# Side-chain swaps in an antibody Fv against ribosomal protein uL22

A helical glutamate, contacted by several antibody residues at once, marked the site studied on bacterial large ribosomal subunit protein uL22. All structures were modelled, and every outcome came from comparing predicted interfaces, not from measurement.

Target: MEARAYLRNARIAPRKVQIVLDLIRNKPVDIALATLELTPKAASPMVAKLLKSAMANAENNHNMNKDDLYVSECFVCPGPIMKRVMPRAQGRAFRILKRTSHITLVVKEKE

Starting Fv: VH: EVQLQQSGPELVKPGASVKVSCKASGYTSTRFIIYWVKQSHGKSLEWIGYILATFDVISYNQKFKGKATLTVDKSSSTAFMHLNSLTSEDSAVYYCARLYLIDGPLREYWGQGTSVTVSS VL: DIVLTQSPASLAVSLGQRATISCKASQSVKFGKDNYFNWYQQKPGQPPKLLIYAASTLQSAIPARFSGSGSGTDFTLNIHPVQEEDAATYYCQQMNLSGTTFGGGTKLEIK

Numbering was sequential along each chain. Binder residues were labelled VH or VL, and unlabelled ones belonged to the target. Each mutant was compared with the template, the best design at that point.

## 1. VH leucine 52 to isoleucine

This swap brought a large predicted loss. VH Leu52, in CDR-H2, had rested against helical Leu33, Ala34 and Glu37, whereas the mutant could not be placed reliably. Branching closer to the backbone may have suited this surface poorly.

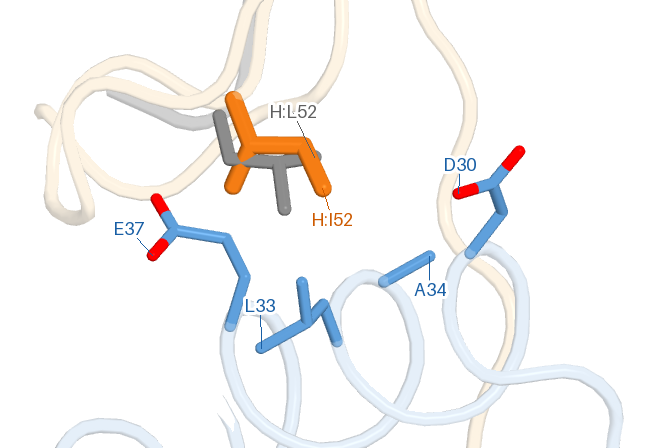
VH leucine 52 to isoleucine near Asp30, Leu33, Ala34 and Glu37, with the old side chain gray, the new one orange and target residues blue. Throughout, dashed lines are the polar contacts of just the one model drawn; the text follows the consensus of the predictions, so the two can differ.

## 2. VL glycine 32 to aspartate and tyrosine 36 to alanine

The mutant came out far behind in the prediction. In CDR-L1, VL Tyr36 had covered Ile31, which alanine did not reach, while neither residue at VL 32 made lasting contact. Lost hydrophobic packing was a plausible cause, though the swaps were not separated.

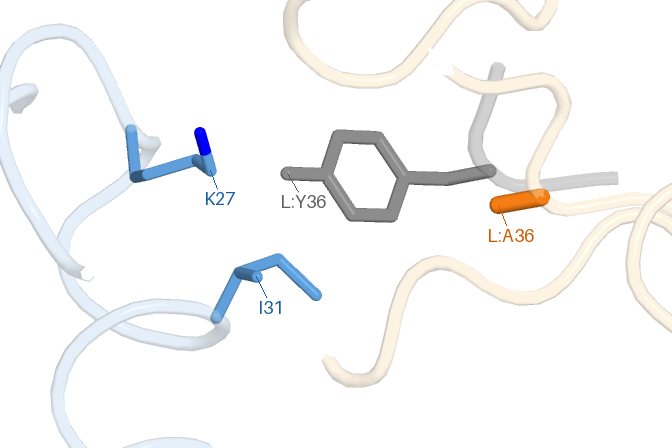
VL tyrosine 36 to alanine, with Lys27 and Ile31.

## 3. VH phenylalanine 32 to tryptophan and leucine 106 to glycine

Predicted binding was reduced. Either ring at VH 32 only grazed Glu37 and Leu38, and glycine gave up a faint CDR-H3 contact with Leu38. VH Arg31 also lost its hydrogen bond to the Leu36 backbone, suggesting an indirect disturbance of CDR-H1.

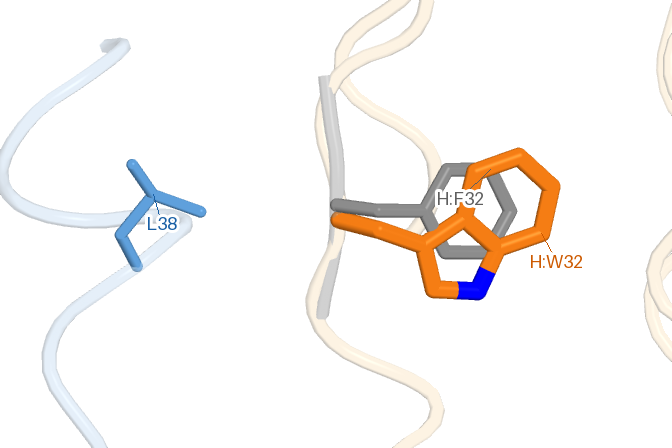
VH phenylalanine 32 to tryptophan, with Leu38.

## 4. VH alanine 53 to glycine and leucine 101 to arginine

This pair was expected to make a weaker binder. VH Gly53 gained a backbone hydrogen bond to Glu37, but VH Arg101 in CDR-H3 scarcely met Leu38, against which leucine had packed. A charged side chain was probably a poor partner for that nonpolar residue.

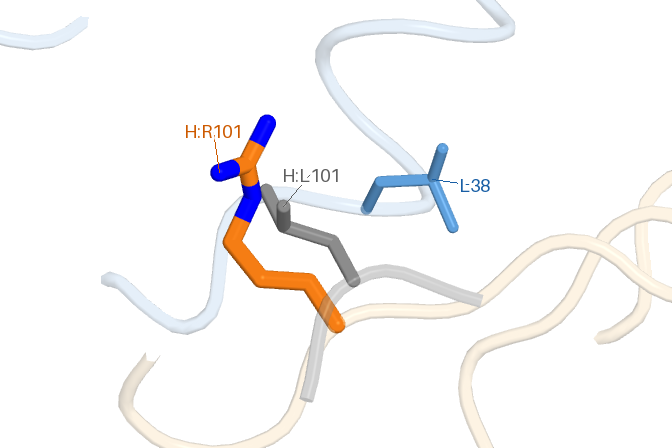
VH leucine 101 to arginine, with Leu38.

## 5. VH leucine 52 to isoleucine and VL leucine 97 to asparagine

By the model, the mutant was much less likely to bind. VH Ile52 kept leucine's partners, but VL 97 in CDR-L3 moved from Asp30 to Asp67, and VH Arg31 lost hydrogen bonds to the Leu36 and Thr39 backbones. The isoleucine, damaging alone in mutant 1, could have accounted for the loss.

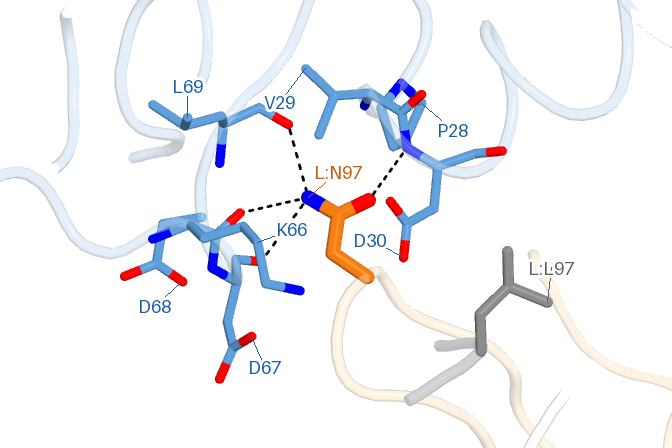
VL leucine 97 to asparagine near Asp30, Lys66 and Asp67, with the old binder superposed on the new pose.

## 6. VH phenylalanine 55 to tryptophan and valine 57 to tyrosine

The larger CDR-H2 residues gave a predicted loss. VH Trp55 retained phenylalanine's packing and hydrogen-bonded to the Leu33 backbone, but lost the backbone bond to Glu37. VH Tyr57 left Lys52, packed against Leu33 and Met55, and bonded to Asp30 and Lys66. The added bulk may have displaced the loop.

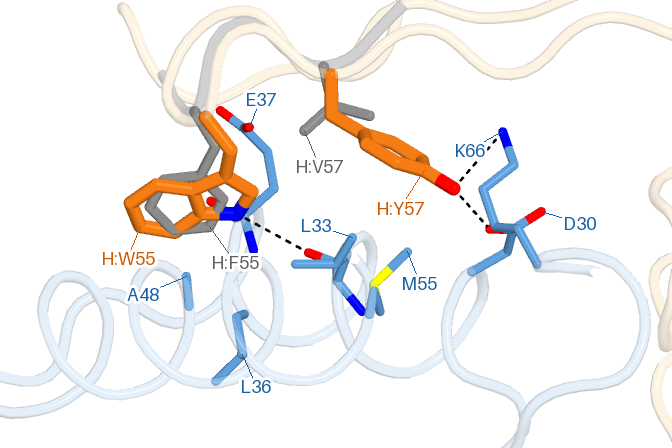
VH phenylalanine 55 to tryptophan and valine 57 to tyrosine, with Asp30, Leu33, Glu37 and Lys66.

## 7. VH arginine 31 to histidine and isoleucine 33 to valine

Predicted binding was improved, and this mutant became the template. Arginine had hydrogen-bonded to the backbones of Leu36, Glu37 and Thr39, whereas histidine bonded only to Glu37, through both its backbone and side chain. VH Val33 added Glu37 to its packing on Ala34 and Leu38, and VL Ser98 gained a hydrogen bond to Asp30. Smaller CDR-H1 residues perhaps fitted the helix better, though neither was tested alone.

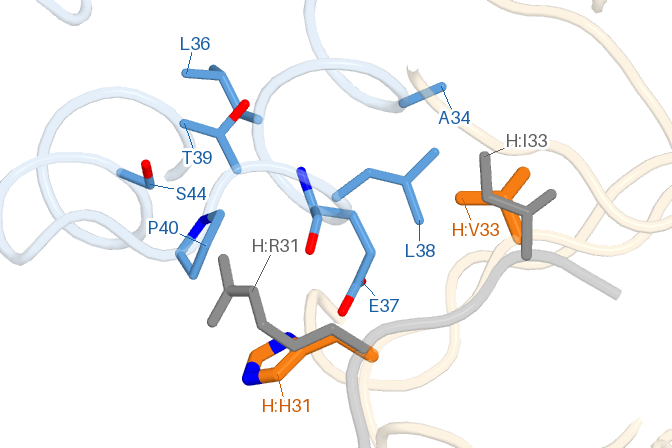
VH arginine 31 to histidine and isoleucine 33 to valine, with Ala34, Glu37, Leu38 and Thr39.

## 8. VH phenylalanine 55 to histidine and aspartate 56 to tyrosine

The prediction put this mutant behind. VH His55 kept the backbone bonds to Glu37 and Lys52 but no longer packed against Leu36. VH Tyr56 lost aspartate's marginal contact with Lys52, and VH Ala53 lost a backbone bond to Glu37 present in the template. Greater polarity at VH 55 or the missing charge may have contributed.

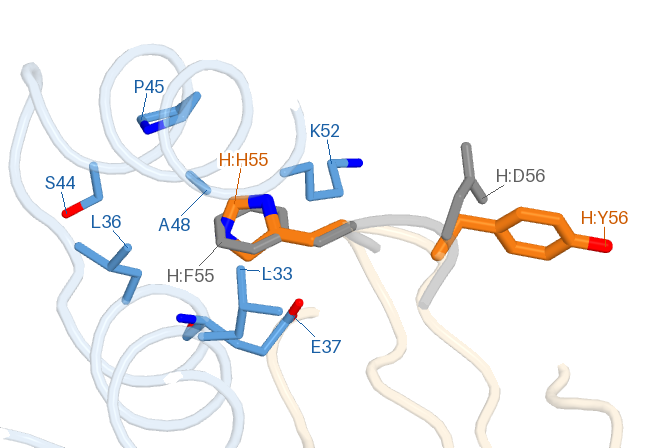
VH phenylalanine 55 to histidine and aspartate 56 to tyrosine, with Leu36, Glu37, Ala48 and Lys52.

## 9. VL glycine 99 to lysine

The swap yielded a predicted gain and was carried forward. Glycine had only brushed Asp67, while lysine lay against it and formed a salt bridge with Asp68. A long, positive CDR-L3 side chain apparently complemented this acidic patch.

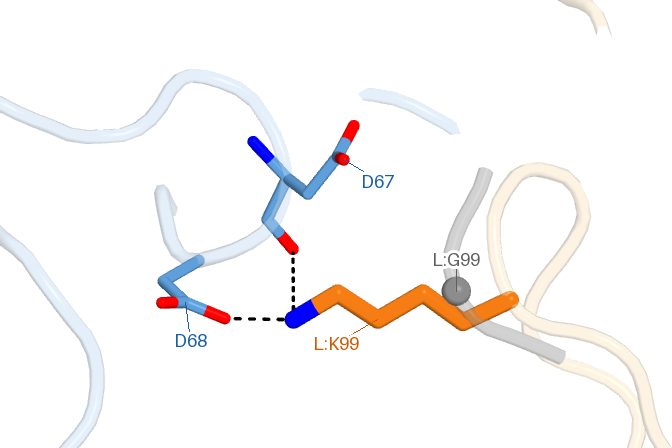
VL glycine 99 to lysine, with Asp67 and Asp68.

## 10. VH threonine 30 to isoleucine and VL phenylalanine 31 to methionine

The model made this mutant less likely to bind. VH 30 remained on the fringe of Glu37. VL Met31 kept Pro28, Tyr70 and Lys110 as partners but lost Asn26, so a flat ring may have covered this surface better than a flexible chain.

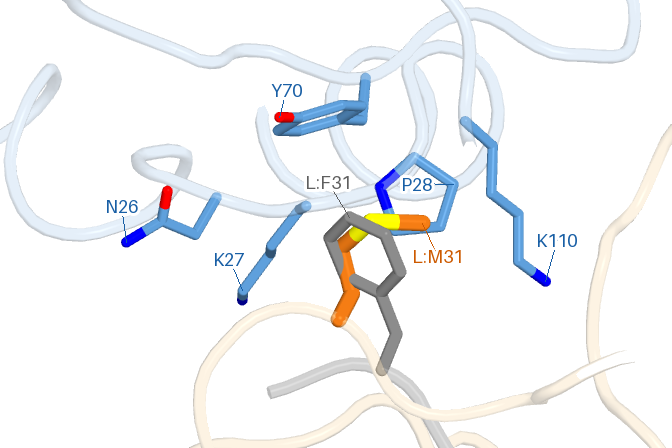
VL phenylalanine 31 to methionine, with Asn26, Pro28, Tyr70 and Lys110.

## 11. VH phenylalanine 55 to leucine

Predicted binding was essentially unchanged, and the template stayed. Leucine gave up Pro45 but preserved packing on Leu36, Glu37 and Ala48, along with both backbone hydrogen bonds. An aromatic ring therefore seemed dispensable here.

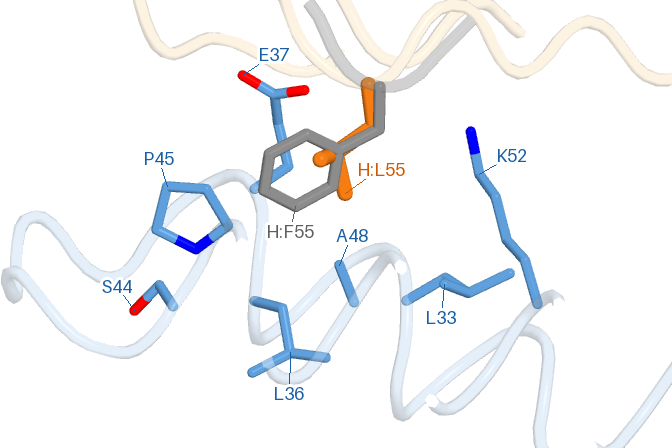
VH phenylalanine 55 to leucine, with Leu36, Glu37, Pro45 and Ala48.

## 12. VH tyrosine 50 to lysine and alanine 53 to asparagine

This mutant came out behind in the prediction. VH Lys50 turned a faint contact with Asp30 into a salt bridge, and VH Asn53 kept the backbone bond to Glu37. However, VL Leu97 left Asp30 and Ile31, and VL Lys99 stopped packing against Asp67, possibly outweighing the new charge pair.

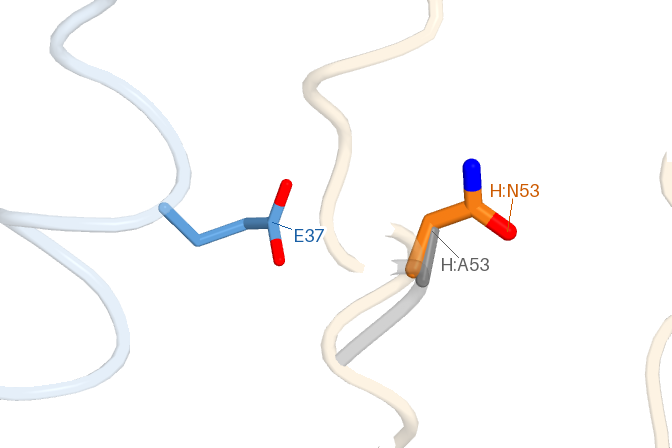
VH alanine 53 to asparagine, with Glu37.

## 13. VH alanine 53 to proline and phenylalanine 55 to leucine

A stronger binder was expected from this pair, which became the template. Proline replaced the backbone bond to Glu37 with packing, and VH Leu55 lay against Leu33, Glu37 and Ala48. VH His31 gained contact with Leu38 and Pro40, while the VL Lys99 salt bridge moved to Asp67. Since leucine alone had been neutral, the gain pointed to proline, perhaps stiffening CDR-H2, or to the combination.

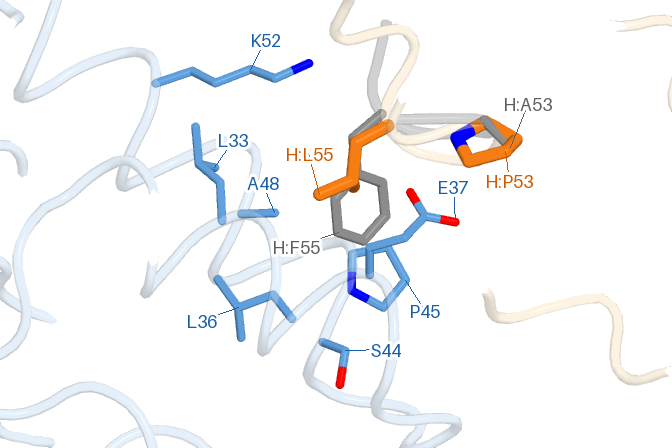
VH alanine 53 to proline and phenylalanine 55 to leucine, with Leu33, Glu37, Ala48 and Lys52.

## 14. VH threonine 54 to arginine and VL leucine 97 to phenylalanine

The mutant drew about level in the prediction and was not kept. VH Arg54, like threonine, hydrogen-bonded to Glu37, but formed no salt bridge. VL Phe97 added Ala34 to leucine's contacts with Asp30 and Ile31. Either both swaps were tolerated or their effects cancelled.

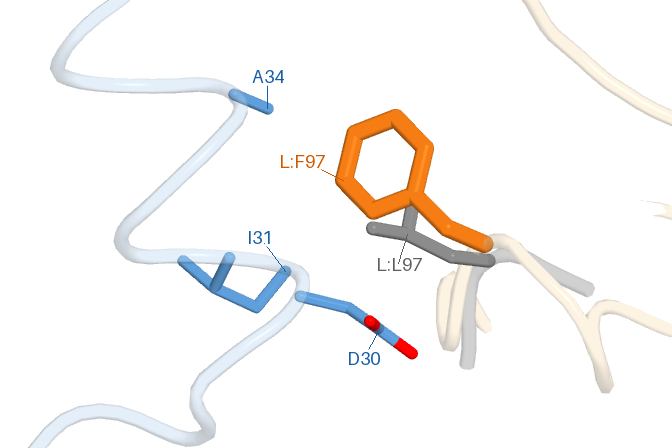
VL leucine 97 to phenylalanine, with Asp30, Ile31 and Ala34.

## The best design and the target's preferences

Mutant 13 was best overall, carrying VH His31, Val33, Pro53 and Leu55 with VL Lys99. Its interface was confidently modelled, and it came out far ahead of the start in the prediction.

Final Fv: VH: EVQLQQSGPELVKPGASVKVSCKASGYTSTHFVIYWVKQSHGKSLEWIGYILPTLDVISYNQKFKGKATLTVDKSSSTAFMHLNSLTSEDSAVYYCARLYLIDGPLREYWGQGTSVTVSS VL: DIVLTQSPASLAVSLGQRATISCKASQSVKFGKDNYFNWYQQKPGQPPKLLIYAASTLQSAIPARFSGSGSGTDFTLNIHPVQEEDAATYYCQQMNLSKTTFGGGTKLEIK

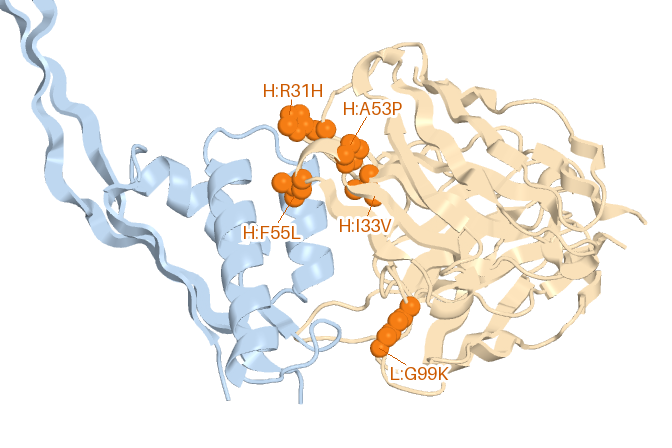
The final complex, with the target pale blue, the binder pale orange and side chains differing from the start as orange spheres.

The predictions favored a close fit around Glu37, with hydrogen bonds from VH His31 and Thr54 and compact packing from VH Leu52 and Pro53. Leucine or phenylalanine suited VH 55, and VH Val33 and Leu101 gave Leu38 nonpolar cover. On VL, the preferred designs had aromatics at 31 and 36 against Pro28, Tyr70 and Ile31, a hydrophobic residue at 97, and lysine at 99 facing the aspartates.

The clearest swap to avoid was isoleucine at VH 52. Paired swaps also argued, less firmly, against bulk at VH 55 and 57, polar replacements for hydrophobic contacts, and removal of the VL aromatics. New hydrogen bonds or salt bridges often brought no predicted gain when existing contacts were lost.